A nanobody against a DUF433 domain-containing protein, variant by variant

Target, a DUF433 domain-containing protein from a Gemmataceae bacterium (the sequence may be one domain of it): MPERVEYEYLKPKRGSSYRQLCVNGRIRAEILYRKTIGLEPQSPAEVAQDYGLPIEAVLEAIHYCEHNQEVLEADRAMESASIRAHGLDRWPHAPKDYRPDP

Starting binder, a nanobody: EVQLVESGGGLVQPGGSLRLSCAASGRTDYTIVNGWFRQAPGKGRELVASILVTDGSTYYPDSVEGRFTISRDNAKRMVYLQMNSLRAEDTAVYYCAALVIDPSNRITTYWGQGTQVTVSS

Predicted starting complex, target first:
């Protein structure tokens, strides 16, 4: 059963521990997808403008996420485990900000 | 960068409840943990609740466990703190916080301006 390459923009990100595909190997598909859902969703066109992407790349990311929820769930589990393993959920730094965001 | 704006603070009697809200804007896609801190007069800022963006798991110190509940609405970019069974000791300025890891692996905390909660008869 041959598999067609469906994705023009989505590629694995080199060196990433995330399983989900990334637009141009850089931006995780889930990041774009989450901007388009919820009570105040952005349109795909608005997301494309904000990220400097062709709208087709955003549409492809949305389609990918809708059909690959188990990959997204696995990535969330991995990230959560890493956050807890490093103690980041307890804010290991003092409440003082280390440095202001420029 | 992330901007955070708190609301919902006020004056409440002991045993009462308040719900704090925090609106997040800007580049929120790199946030990994949301949290609430508080700072009483003459004291340091202390964490009172955190929630992981990825799976919704929460952490509370013993002083508020069972009384405070943090939650998120990702679609609305809102973080909430439900505070029940309030005590005079909970009087403080409450700050919303976001822990961010940017693509260069820099860890940064962004803070809101704070909202006053006063528990007094």
């Amino acid at each position: 059963m041959p598999e067609r390459v469906e994705y023009e923009y989505l590629k694995p990100k080199r060196g990433s521990s995330y399983r989900q595909l990334c637009v141009n190997g850089r931006i995780r598909a889930e990041i774009l997808y989450r901007k388009t859902i919820g009570l105040e969703p952005q349109s795909p066109a608005e997301v494309a403008q904000d990220y400097g992407l062709p709208i087709e790349a955003v549409l492809e990311a949305i389609h990918y996420c809708e059909h690959n929820q188990e990959v997204l769930e696995a990535d969330r589990a991995m990230e959560s485990a890493s956050i807890r393993a490093h103690g980041l959920d307890r804010w290991p730094h003092a409440p003082k900000d280390y440095r202001p965001d420029p | 960068e992330v901007q955070l704006v708190e609301s919902g603070g006020g004056l409440v009697q002991p045993g009462g409840s308040l719900r704090l809200s925090c609106a997040a804007s800007g580049r929120t896609d790199y946030t990994i943990v949301n949290g609430w801190f508080r700072q009483a007069p003459g004291k340091g800022r202390e964490l009172v609740a955190s929630i992981l963006v990825t799976d919704g798991s929460t952490y509370y110190p013993d002083s508020v466990e069972g009384r405070f509940t943090i939650s998120r609405d990702n679609a609305k970019r809102m973080v909430y703190l439900q505070m029940n069974s309030l005590r005079a000791e909970d009087t403080a300025v409450y700050y919303c916080a976001a822990l961010v890891i940017d693509p260069s692996n820099r860890i940064t905390t962004y803070w809101g301006q704070g909202t006053q909660v006063t528990v007094s008869s």

Residues were numbered sequentially along each chain. The structures were computed, and so were the outcomes: every gain or loss below is a prediction about binding, not a measurement.

The modelled site on the target combined helices and loops. The helices supplied nonpolar residues such as Ile31, Ile83 and Leu88, alongside charged ones such as Arg34, Lys35, Glu79 and Arg84. The loops added Lys13, Arg26, Trp91, Pro92 and His93. A nanobody meets such a surface mainly through three variable loops, CDR1, CDR2 and CDR3, held up by a framework. For the starting binder, the model gave no placement that could be trusted, so its contacts could not be read. Each variant was built on the running best, which at first was this starting binder.

The first variant changed Ile101 to Val in CDR3. Binding-wise, it was predicted to be about unchanged, and the starting binder was kept. No dependable contacts were available before or after. Both side chains are nonpolar and similar in size, which may be why so little shifted.

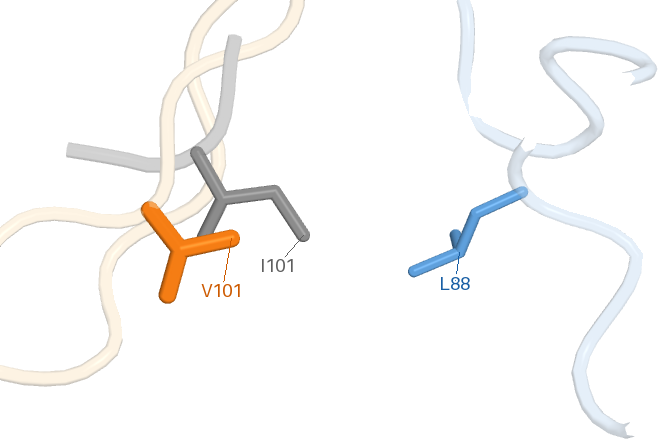
Ile101 to Val in the binder, with the old side chain in gray, the new one in orange and target residue Leu88 in blue. Each close-up shows one of several predicted models, with close polar atoms joined by dashes; a bond that most other predictions lack is treated as absent in the text.

The next variant changed Asp55 to Arg in CDR2. As a result, predicted affinity toward the target was lost, and the running best stayed as it was. The placement remained unreliable, so no contact could explain the loss. The change did swap a negative charge for a positive one, and a site containing several Arg and Lys residues may suit the former better.

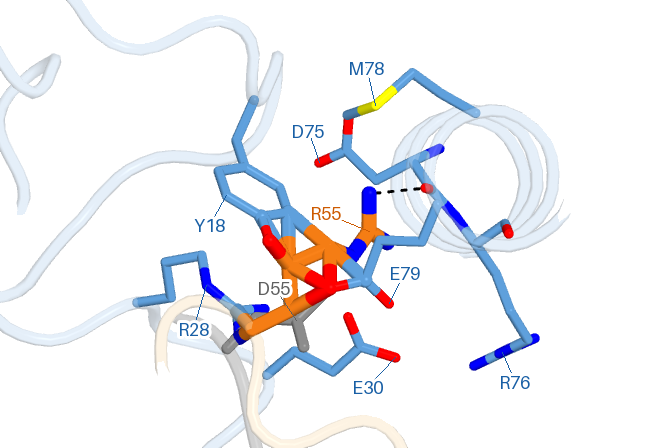
Asp55 to Arg, with the old binder laid onto the new pose, near target residues Tyr18, Arg28, Glu30, Asp75, Arg76, Met78 and Glu79.

Three changes came together in the following variant: Thr54 to Arg and Asp55 to Gln in CDR2, and Arg106 to Tyr in CDR3. Verdict: predicted destabilizing for binding, so it was not carried forward. Again the contacts were unresolved. Asp55 lost its negative charge here too, which fits the previous result, but the effects of the three changes could not be separated.

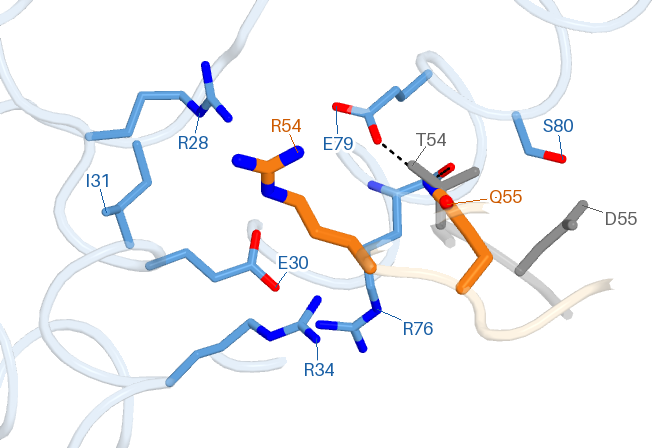
Thr54 to Arg and Asp55 to Gln, near target residues Arg28, Glu30, Ile31, Arg34, Arg76, Glu79 and Ser80.

Another variant combined Gly35 to Asp in CDR1 with Ser50 to Thr and Val53 to Ile in CDR2. Binding-wise, it was predicted to be impaired, and the running best did not change. Neither model gave a trustworthy interface. The changes at 50 and 53 were modest, whereas position 35 gained both a side chain and a charge. That makes it a natural suspect, though nothing isolated it.

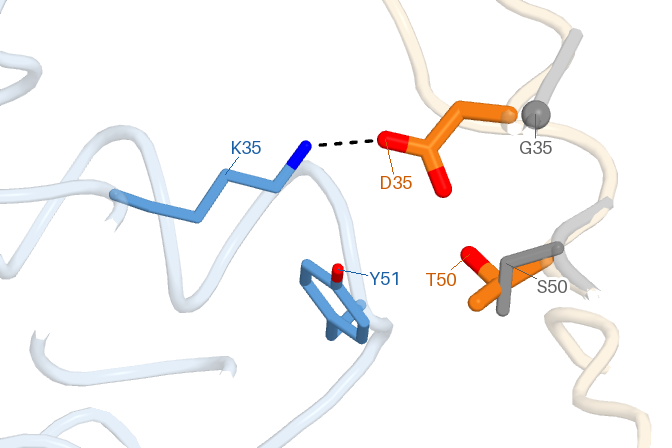
Ser50 to Thr and Gly35 to Asp, with the old binder laid onto the new pose, near target residues Lys35 and Tyr51.

In CDR3, Leu99 was then changed to Tyr. As a result, predicted affinity was lost, and Leu99 was retained. With no reliable pose on either side, the contacts gave no reason. Tyr is bulkier than Leu and carries a polar hydroxyl, and either property might have been unwelcome.

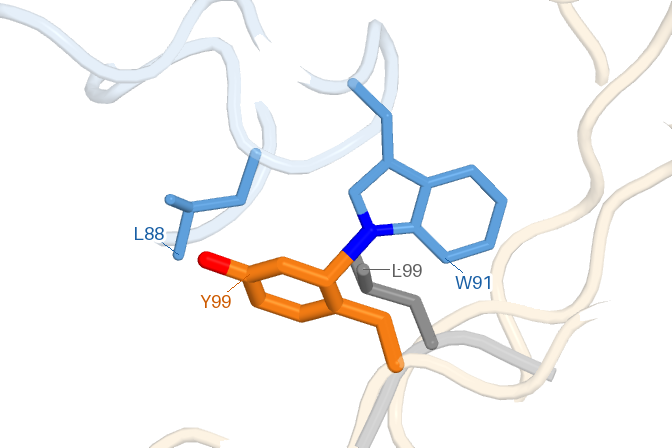
Leu99 to Tyr, near target residues Leu88 and Trp91.

The variant after that carried one change in each loop: Asp29 to Ser in CDR1, Ser57 to Gln in CDR2 and Tyr110 to Asn in CDR3. Verdict: predicted destabilizing for binding, and it was set aside. It removed a negative charge at 29 and an aromatic ring at 110. Either loss could have mattered, but the unresolved contacts could not say which.

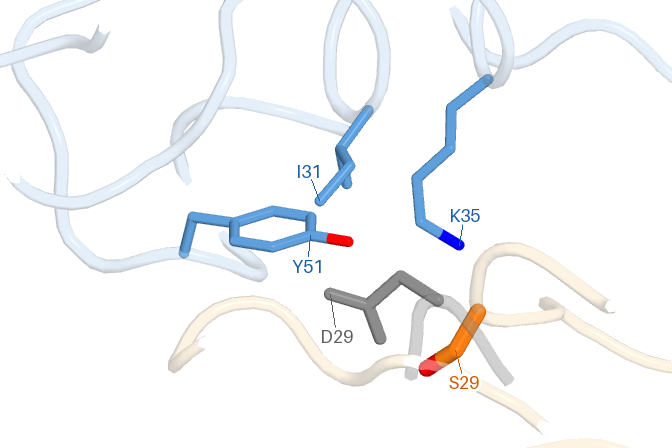
Asp29 to Ser, near target residues Ile31, Lys35 and Tyr51.

Next came Val33 to Ala and Asn34 to Ser in CDR1, with Thr54 to Tyr in CDR2. Binding-wise, this variant was predicted to be impaired, and the starting binder remained the running best. The first two changes trimmed side chains while the third enlarged one. Without a dependable pose, the loss could not be assigned to any of them.

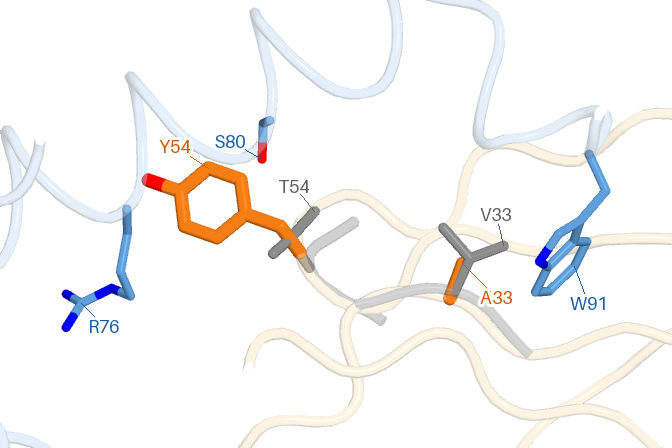
Thr54 to Tyr and Val33 to Ala, with the old binder laid onto the new pose, near target residues Arg76, Ser80 and Trp91.

Three further changes were made together: Arg27 to Phe and Tyr30 to Phe in CDR1, and Ser57 to Tyr in CDR2. As a result, affinity toward the target was predicted to be gained by a large margin, and this variant became the running best. The model now settled on an interface: Phe27 lay against the target's Tyr51, Phe30 against Ile31, and Tyr57 against Arg84. Added aromatic surface probably helped, but the three contributions were not separated.

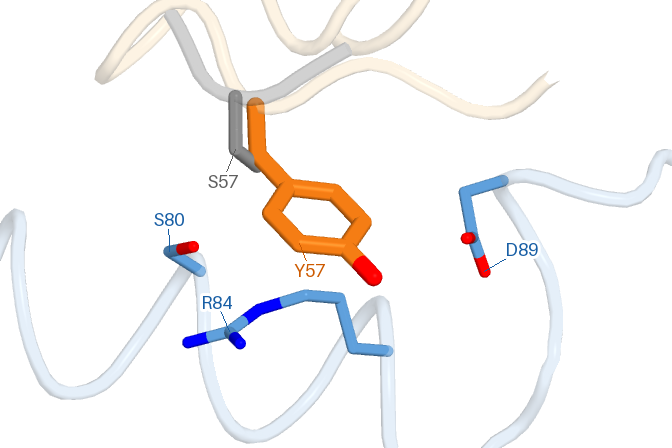
Ser57 to Tyr, near target residues Ser80, Arg84 and Asp89.

On this new background, Thr54 was changed to Tyr by itself. Verdict: predicted destabilizing for binding, so Thr54 was kept. Thr54 had rested on the target's Ser80. Tyr54 reached Arg76 and Ala77 as well, yet Phe27 lost its contact with Tyr51, and Asp29 lost a hydrogen bond to the same residue. The larger side chain may have cost more at its neighbors than it gained.

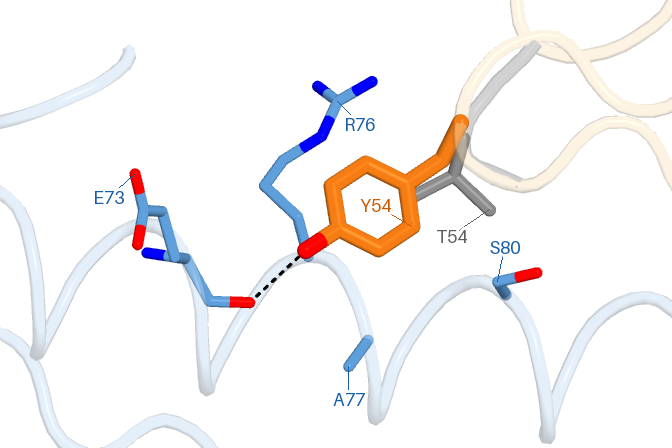
Thr54 to Tyr, with the old binder laid onto the new pose, near target residues Glu73, Arg76, Ala77 and Ser80.

Ser50 to Val in CDR2 was then joined by Asn105 to Asp and Thr109 to Val in CDR3. Binding-wise, this variant was predicted to be severely impaired, and the running best stood. Ser50 had hydrogen-bonded to the backbone of the target's Asp89, and Thr109 to Trp91, while Asn105 only grazed Pro100 and Asp101. The dependable pose disappeared. Val cannot make side-chain hydrogen bonds, a likely part of the problem, although the three changes were not tested apart here.

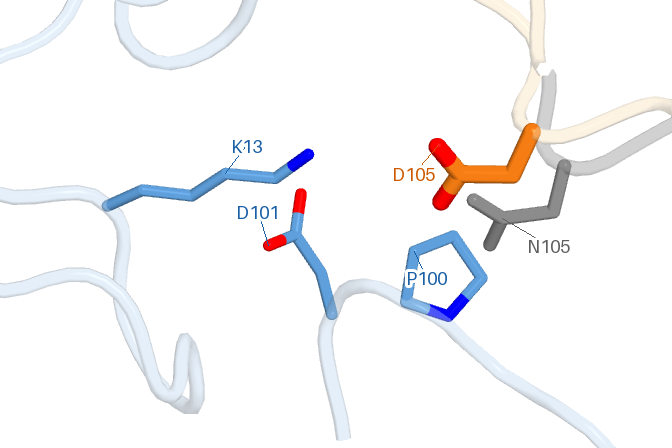
Asn105 to Asp, with the variant laid onto the earlier design's pose, near target residues Lys13, Pro100 and Asp101.

A different trio followed: Thr54 to Trp in CDR2, with Ala98 to Ser and Thr109 to Phe in CDR3. As a result, predicted affinity was lost by a large margin, and none of the changes was retained. Thr54 had touched the target's Ser80, Thr109 had both packed on and hydrogen-bonded to Trp91, and Ala98 had made only slight contact there. The new model was not dependable. Bulk at 54 and the lost hydrogen bond at 109 are both plausible causes.

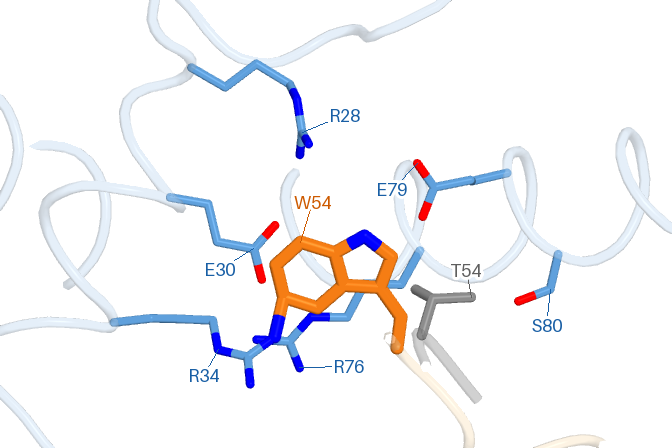
Thr54 to Trp, near target residues Arg28, Glu30, Arg34, Arg76, Glu79 and Ser80.

Ala98 to Tyr was next, a single change in CDR3. Verdict: predicted destabilizing for binding, and Ala98 stayed. Both the old and the new side chain made only faint contact with the target's Trp91, so the contacts do not account for the loss.

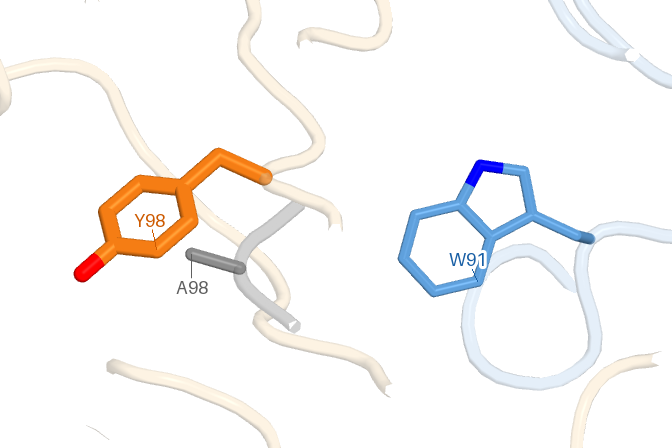
Ala98 to Tyr, near target residue Trp91.

Val33 to Ala, in CDR1, was then made alone. Binding-wise, it was predicted to be severely impaired, and Val33 was kept. Val33 had packed against the target's Trp91, and no reliable interface remained after the change. Ala offers less nonpolar surface, which may have been too little at this spot.

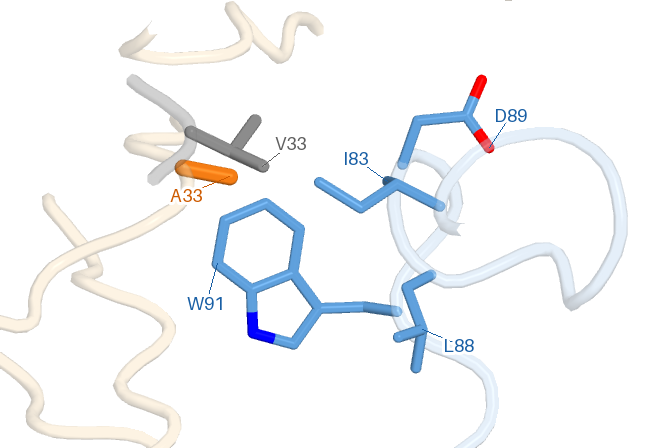
Val33 to Ala, near target residues Ile83, Leu88, Asp89 and Trp91.

The following variant combined Gly35 to Tyr in CDR1 with Ala97 to Trp and Thr109 to Asn in CDR3. As a result, affinity toward the target was predicted to be gained, and this became the running best. Tyr35 packed on the target's Leu88, Trp91 and Pro92 and hydrogen-bonded to the backbone of Leu88. Trp97 moved from Trp91 to Pro92, and Asn109 hydrogen-bonded to the Pro92 backbone and to His93. Val33, Leu47 and Ser50 gave up packing on Trp91. The wider aromatic cover probably compensated, but credit could not be divided.

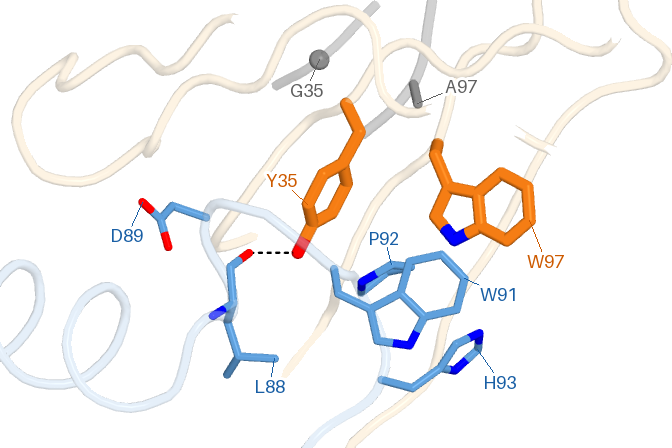
Gly35 to Tyr and Ala97 to Trp, near target residues Leu88, Asp89, Trp91, Pro92 and His93.

Asn105 to Asp then returned as a lone change in CDR3. Verdict: predicted stabilizing for binding, and it was carried forward. Asn105 had hydrogen-bonded to the target's Lys13 and packed on Pro100 and Asp101. Asp105 formed a salt bridge with Lys13 instead, and the pairing of opposite charges is the likely benefit.

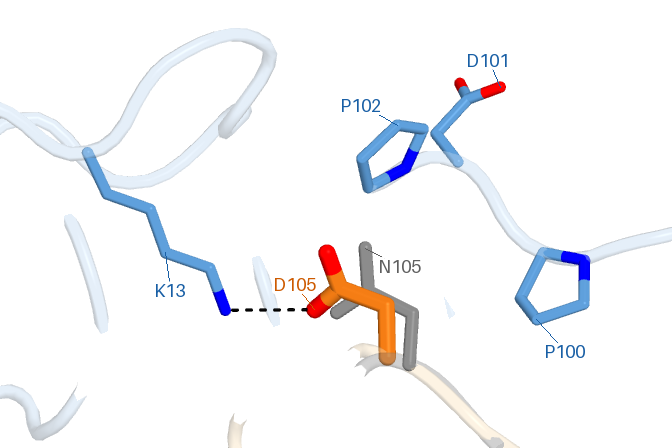
Asn105 to Asp, near target residues Lys13, Pro100, Asp101 and Pro102.

On that background, Val33 to Ala in CDR1 was combined with Ile101 to Val and Asn109 to Thr in CDR3. Binding-wise, the variant was predicted to be severely impaired, and the running best was unchanged. Val33 had packed on the target's Ile83, and Ala33 held no lasting contact. Ile101 had none to lose, and position 109 went from lightly touching Pro92 and His93 to lightly touching Pro95. Val33 to Ala had also failed alone, so it is the likeliest cause.

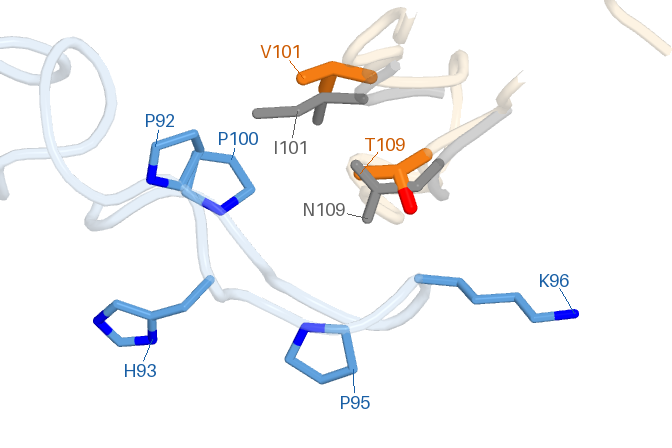
Asn109 to Thr and Ile101 to Val, near target residues Pro92, His93, Pro95, Lys96 and Pro100.

The overall best was therefore the variant that gained Asp105, predicted to bind far better than the starting binder: EVQLVESGGGLVQPGGSLRLSCAASGFTDFTIVNYWFRQAPGKGRELVASILVTDGYTYYPDSVEGRFTISRDNAKRMVYLQMNSLRAEDTAVYYCWALVIDPSDRITNYWGQGTQVTVSS

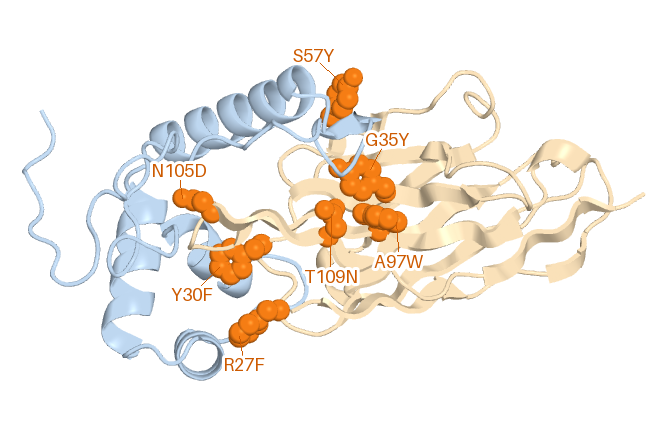
The whole final complex, with the target in pale blue, the binder in pale orange and the side chains that differ from the start as orange spheres.

Taken together, the predictions favored a binder that covers the target's nonpolar patches and answers its charges at a few points. In CDR1, Val33 packed on Ile83, and shortening it to Ala was costly even alone. Phe30 lay on Ile31 and Tyr51, and Tyr35 covered Leu88, Trp91 and Pro92, so aromatic side chains seem to suit both positions, though each arrived with other changes. Trp97 in CDR3 met Pro92 with the same caveat, as did Tyr57 in CDR2, which met Arg84 and Asp89.

Charge and polarity mattered at particular places. The predictions favored Asp at 105, facing Lys13, and Asp at 29, which formed a salt bridge with Lys35. They also favored keeping Asp55, which hydrogen-bonded to Ser80, over Arg. Ser50 hydrogen-bonded to the backbone of Asp89, and both of its replacements appeared in losing groups. Asn109 belonged to a winning group, but its own share is unclear.

What to avoid, on these predictions, is bulk at 54, where Tyr lost alone and Trp and Arg lost in company, and Tyr at 98 or 99. Trimming Val33 is the clearest hazard of all.